The starting design was a 73-residue helical minibinder set against a resolvase/invertase-type recombinase catalytic domain-containing protein from Flavonifractor plautii. All structures and binding effects described here were computed, not measured in a laboratory.

Target sequence: MRDKKNRLRVAIYMRVAQKEQCEEAVTAMKSQEAVLEQITQNSGNVIVGRFEDYGSGIDYRRPGLCAALEMVKSGQADALLMKNENRLGRNVSENLRLVAALRKTGRRIFFADNLIW

Starting binder: SLEDEAERIFDNILDTLAPYAKDPATAARAERYMRYFQRRYDYLMFVPLSDDEERRLIAEMQAAFEERLAELQ

The binder's second helix made most of the contact. Its Phe46 lay against the target's Ile39, Ser43, Phe110 and Leu115, its Tyr43 against Leu115 and Trp117, and its Asp42 formed a salt bridge with Arg108. From the first helix, Phe10 and Asp11 met the target's Arg103. Each design below altered the template, meaning the best binder so far, and was compared with it.

## Design 1: E7I, F10Y

E7I with F10Y left the predicted hold on the target about as it was, so the template stayed. In the first helix, Ile7 only grazed the target's Arg108, where Glu7 had made no steady contact. Tyr10 merely brushed the target's Arg103, against which Phe10 had packed.

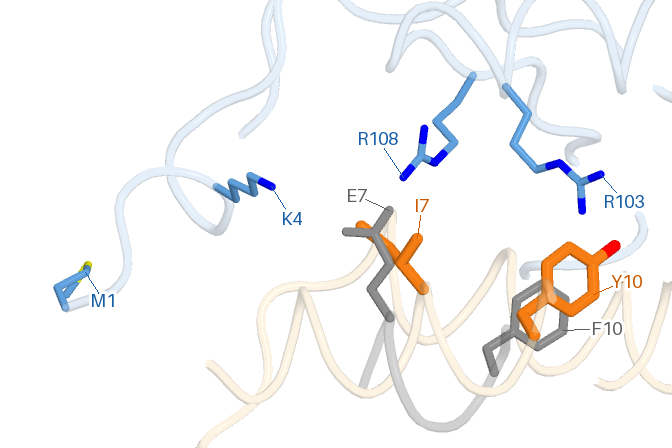
E7I and F10Y near the target's Arg103 and Arg108, with old side chains gray, new ones orange and target residues blue. Each close-up shows one of several predicted models, with close polar atoms joined by dashes; the text counts only contacts that most of the models share.

## Design 2: E7D

E7D likely made a far tighter binder, and this became the template. Unlike glutamate, Asp7 formed salt bridges with the target's Arg103 and Arg108. The charge was unchanged, so the shorter side chain probably positioned its carboxylate better. The binder's Gln38 also gained a hydrogen bond to the backbone of target Ile109 and packed against Phe111.

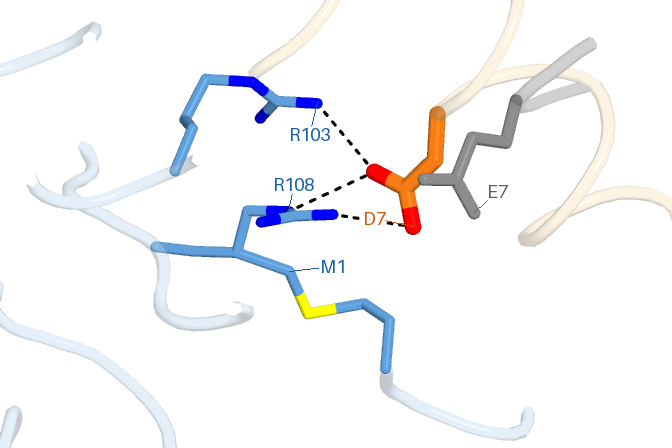
E7D beside the target's Arg103 and Arg108.

## Design 3: E3D, Y43R, M45L

E3D, Y43R and M45L together were predicted to come out far behind the template. In the second helix, Arg43 kept tyrosine's contact with target Trp117 but lost Leu115, while Leu45 kept target Phe110 and added Arg108. Asp3, like Glu3, hardly met the target. The binder's Asp7 lost its bridge to Arg103. Putting a charge in place of a ring beside hydrophobic residues may have hurt, though this was not isolated.

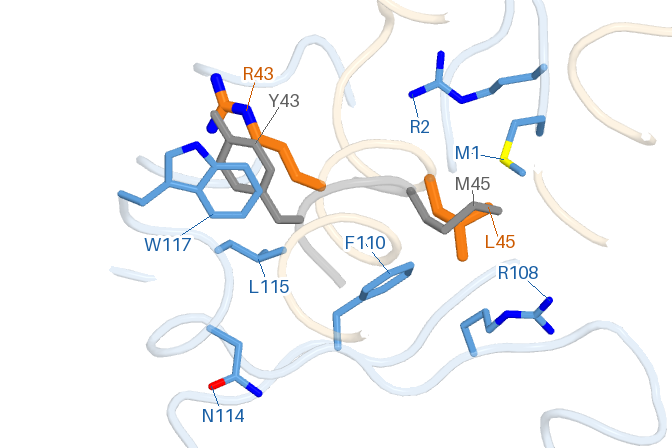
Y43R and M45L near the target's Arg108, Phe110, Leu115 and Trp117.

## Design 4: E3D, E54K

Modelled binding with E3D and E54K held level, and neither was kept. Asp3 gave up faint contacts with the target's Arg2 and Lys4. Position 54, in the third helix, had no steady partner before or after, which may explain why reversing its charge was tolerated.

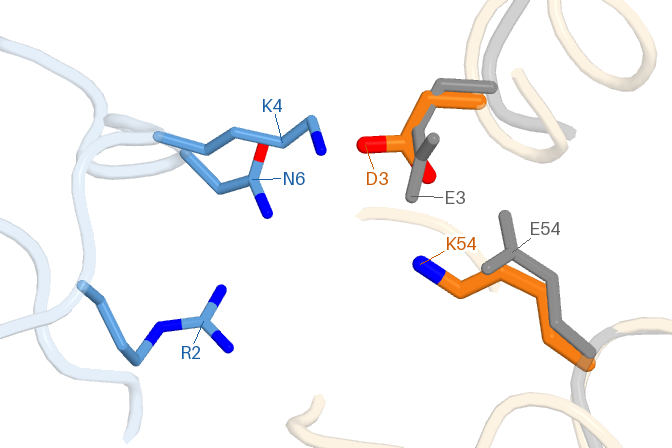
E3D and E54K with the target's Arg2, Lys4 and Asn6.

## Design 5: M45V, P48D

M45V with P48D appeared to improve predicted binding, and both entered the template. Val45 packed against target Phe110 as methionine had. In the loop after the second helix, Asp48 traded proline's contact with target Ser43 for a salt bridge to Arg2. The binder's Asp15 also paired with target Lys104. Better charge matching was a plausible reason for the gain.

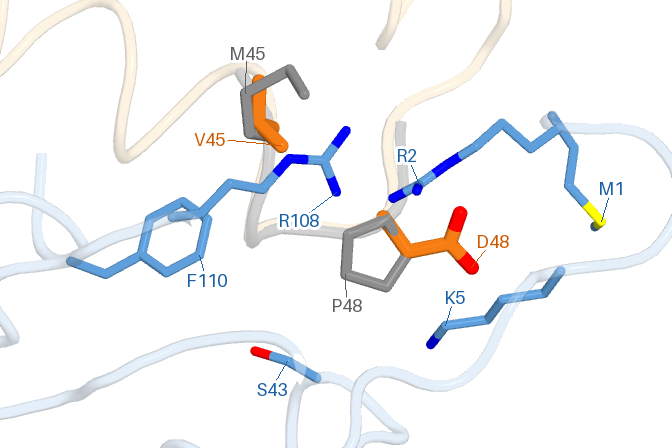
M45V and P48D near the target's Arg2, Ser43 and Phe110.

## Design 6: D15W, E31T

With D15W and E31T made, recognition of the target was expected to deteriorate, and both were dropped. Trp15 found nothing to replace the salt bridge with target Lys104. In the second helix, Glu31 had touched the target's Val92 and Leu96 and hydrogen-bonded to Ser93, whereas the shorter Thr31 reached only Leu96. Either loss could have mattered.

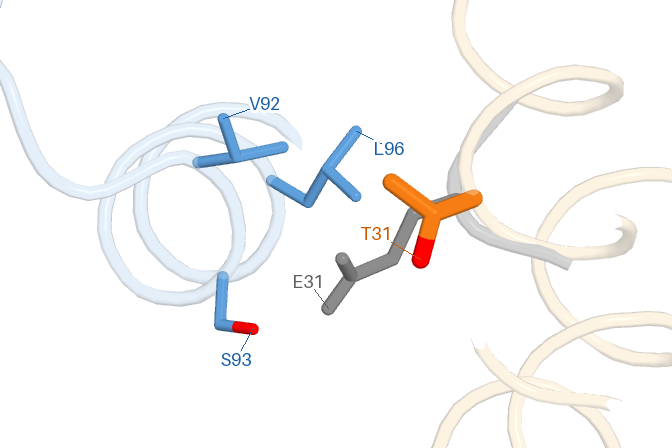
E31T beside the target's Val92, Ser93 and Leu96.

## Design 7: E31H, Q38L

E31H with Q38L left the computed hold looser than the template's. His31 kept glutamate's packing but lost the hydrogen bond to target Ser93. Leu38 still lay against target Phe111 but, lacking glutamine's amide, could not bond to the backbone of Ile109. Packing alone seemed a poor substitute for these polar contacts.

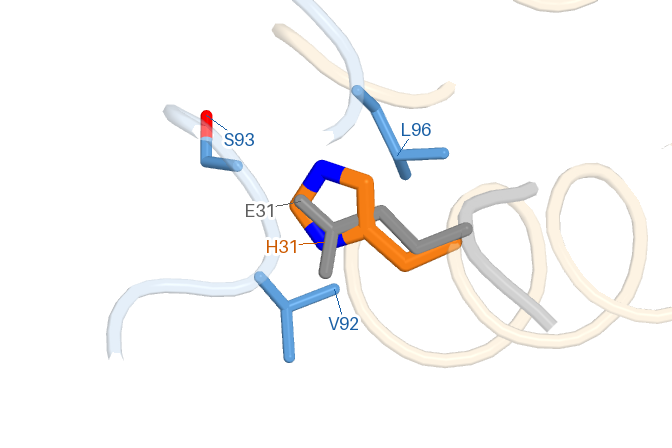
E31H beside the target's Val92, Ser93 and Leu96.

## Design 8: A18F, E31D, E54R

A18F, E31D and E54R likely made a tighter binder, and all were carried forward. Ala18 in the first helix had made no steady contact, but Phe18 reached the target's Leu96, Arg97 and Ala100, plausibly burying more nonpolar surface. Asp31 preserved the hydrogen bond to target Ser93. Arg54 sat near the target's Arg2, a normally unfavorable meeting of like charges.

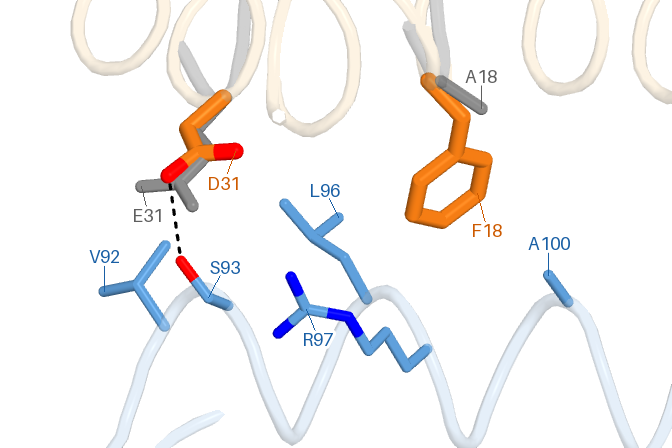
A18F and E31D near the target's Ser93, Leu96, Arg97 and Ala100.

## Design 9: R39N, F46Y, R54K

R39N, F46Y and R54K were predicted to fall far behind the template, and no reliable binding arrangement emerged. The binder's Arg39 had rested on target Asn114 and Trp117, and its Phe46 among Leu8, Val10, Phe110 and Leu115. A hydroxyl might have been costly in that nonpolar pocket, but shortening residue 39 or altering residue 54 could also have contributed.

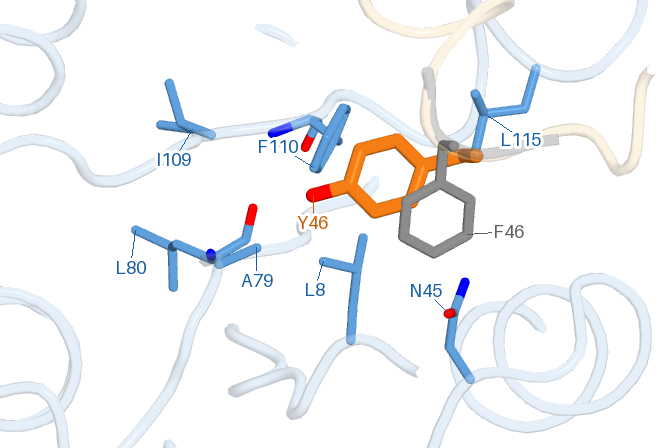
F46Y laid onto the earlier design's pose, near the target's Leu8, Phe110 and Leu115.

## Design 10: R54E

Predicted binding with R54E worsened greatly, so Arg54 stayed. Restoring glutamate removed the like charge near target Arg2, yet Glu54 made no steady contact. The binder's Val47 lost its backbone hydrogen bond to Arg2, and its Val45 lost contact with Arg108. The effect may have been indirect, since residue 54's own contacts did not explain it.

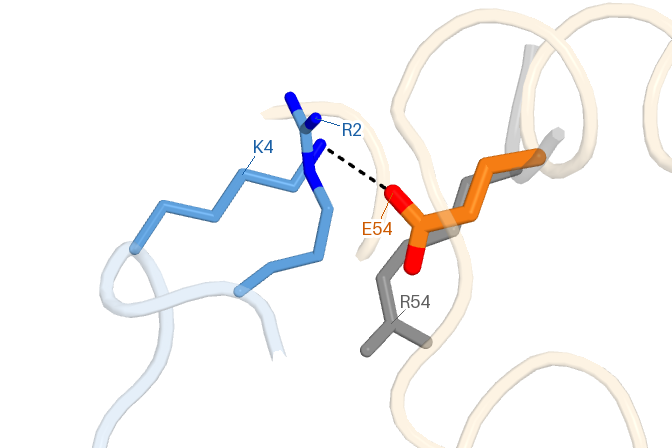
R54E with the target's Arg2 and Lys4.

## Design 11: F10M, D42E

F10M with D42E appeared to impair modelled binding severely, leaving no dependable pose, and both were discarded. The binder's Phe10 had lain against target Arg103, while its Asp42 had hydrogen-bonded to Asn114 and the backbone of Phe111. A longer acid may have misplaced those bonds, although loss of the ring could not be ruled out.

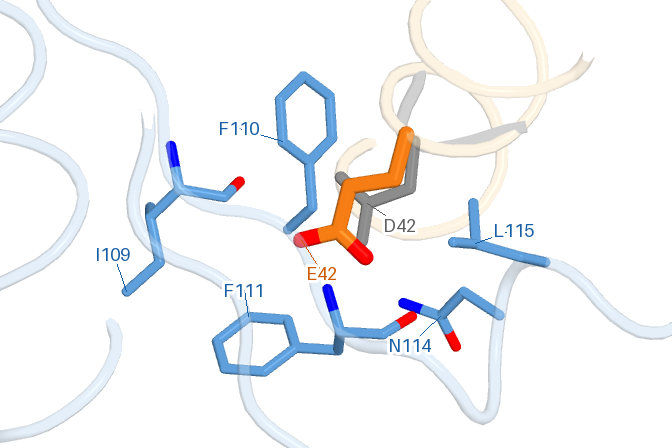
D42E laid onto the earlier design's pose, near the target's Phe110, Phe111 and Asn114.

## Design 12: F18R, Y41D

With F18R and Y41D made, recognition was expected to deteriorate sharply, and the template stayed. Phe18 had covered the target's Leu96 and Ala100, and Tyr41 had touched Phe110 and hydrogen-bonded to Arg103 and Arg108. The binder now adopted a different pose, with Arg18 paired to target Asp113 and Asp41 to Arg90. These salt bridges apparently could not replace the original fit.

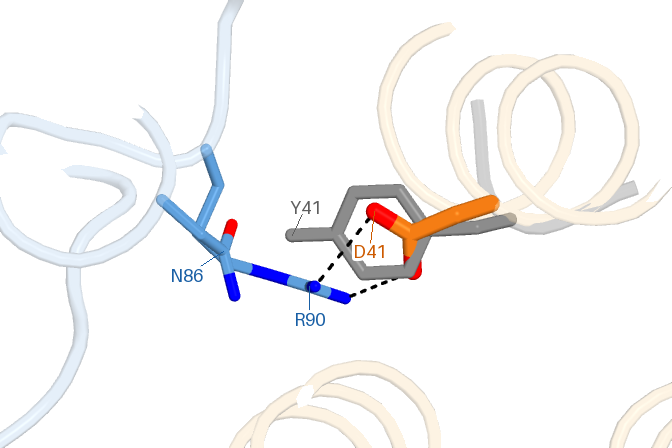
Y41D near the target's Asn86 and Arg90, with the old binder laid onto the new pose.

## Design 13: F18N, Y41K, V47I

F18N, Y41K and V47I left the predicted hold far looser than the template's. Asn18 lost the ring's packing, and Lys41 brought a positive charge close to target Arg103, which lost its bridge to binder Asp7. In the loop, Ile47 only skimmed target Arg2 and Leu115, both of which valine had engaged. Again, removing both aromatic rings accompanied a large loss.

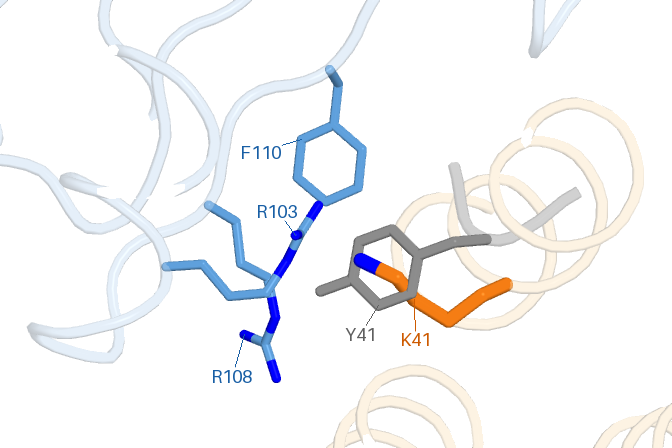
Y41K beside the target's Arg103, Arg108 and Phe110.

## Design 14: F46H, R54V

F46H with R54V likely made a far looser binder than the template, with no trustworthy pose. Histidine is smaller and more polar than phenylalanine, and probably suited the pocket by target Phe110 and Leu115 poorly. However, Arg54 had already proved sensitive on its own, so the blame could not be divided.

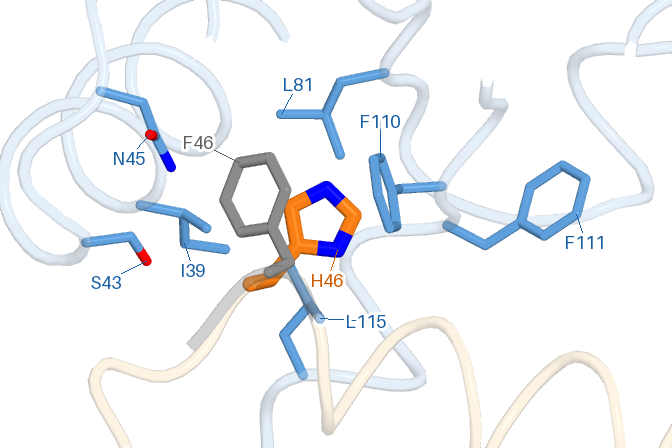
F46H laid onto the earlier design's pose, near the target's Ile39, Leu81, Phe110 and Leu115.

## Design 15: E3D, D31E

E3D with D31E was predicted to come out level with the template, which was retained. Glu31 matched aspartate's contacts with the target's Val92, Leu96 and Ser93, and residue 3 remained at the fringe. Either acid seemed to serve at position 31.

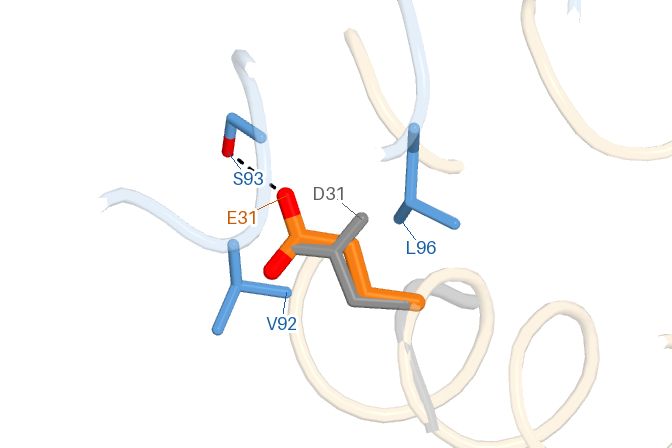
D31E beside the target's Val92, Ser93 and Leu96.

## Design 16: A27K, V47L

Computed binding with A27K and V47L improved, giving a new template. In the second helix, the long Lys27 reached a hydrogen bond with target Ser93, where alanine had no partner. Leu47 kept valine's contact with target Leu115 but lost the backbone bond to Arg2. The first helix also gained packing against target Val99 and Arg103, while binder Tyr41 let go of Arg103. Neither change could be credited alone.

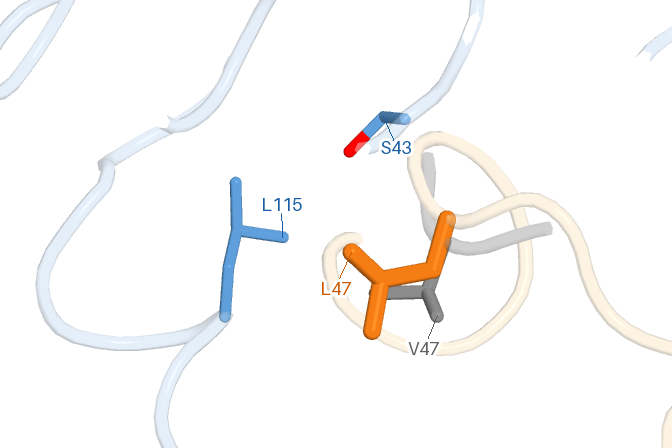
V47L near the target's Ser43 and Leu115.

## Design 17: E3D, F46M

E3D with F46M appeared to impair predicted binding, and neither was kept. Asp3 stayed peripheral. Met46 retained the target's Phe110 and Leu115 but lost packing with Leu8, Val10, Ile39, Thr40 and Leu81. Since E3D had been tolerated in other pairs, incomplete filling of the pocket was the likelier cause.

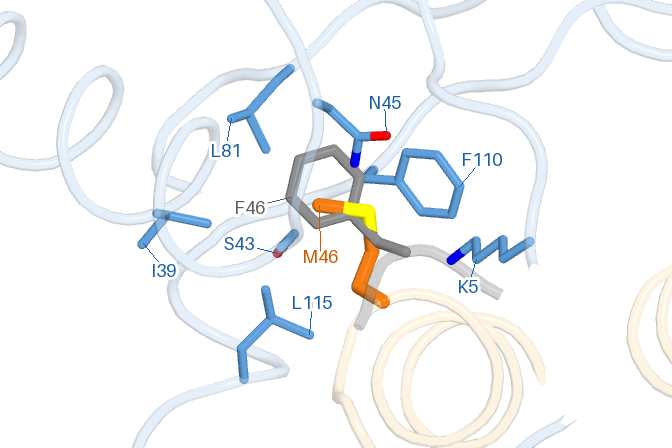
F46M among the target's Ile39, Leu81, Phe110 and Leu115.

## What the target wanted

Design 16 was the best overall, predicted to bind far better than the start and with a confidently modelled interface. It carried E7D, A18F, A27K, E31D, M45V, V47L, P48D and E54R.

Final binder: SLEDEADRIFDNILDTLFPYAKDPATKARADRYMRYFQRRYDYLVFLDLSDDERRRLIAEMQAAFEERLAELQ

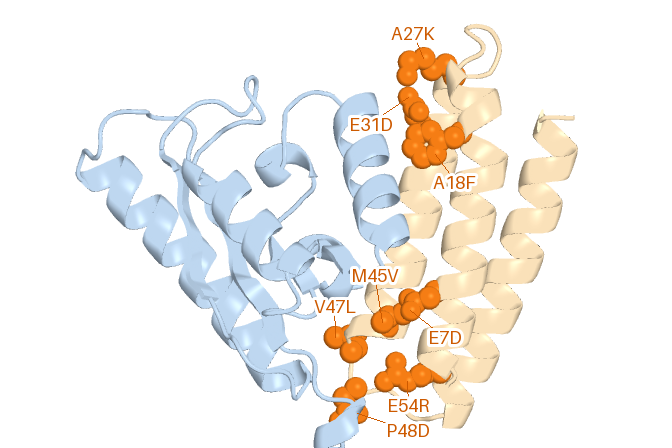
The final complex, with the target pale blue, the binder pale orange and side chains that differ from the start as orange spheres.

The predictions favored a nonpolar core, with binder Phe46 filling the pocket lined by the target's Leu8, Val10, Ile39, Leu81, Phe110 and Leu115. They also favored rings at binder positions 18, 41 and 43, against target Leu96, Phe110 and Trp117 respectively.

Around that core, they favored acids facing the target's basic residues: Asp7 at Arg103 and Arg108, Asp15 at Lys104 and Asp48 at Arg2. The better designs also kept binder Gln38 and Asp42 bonded to the target's backbone, with an acid at 31 and finally Lys27 near target Ser93.

The predictions argued against polar or flexible replacements for those rings, and against swapping the hydrogen-bonding side chains for ones that merely packed, though most of this evidence came from combined changes. The isolated lessons were to prefer aspartate over glutamate at binder position 7 and, in the later template, arginine over glutamate at 54, despite the like charge nearby.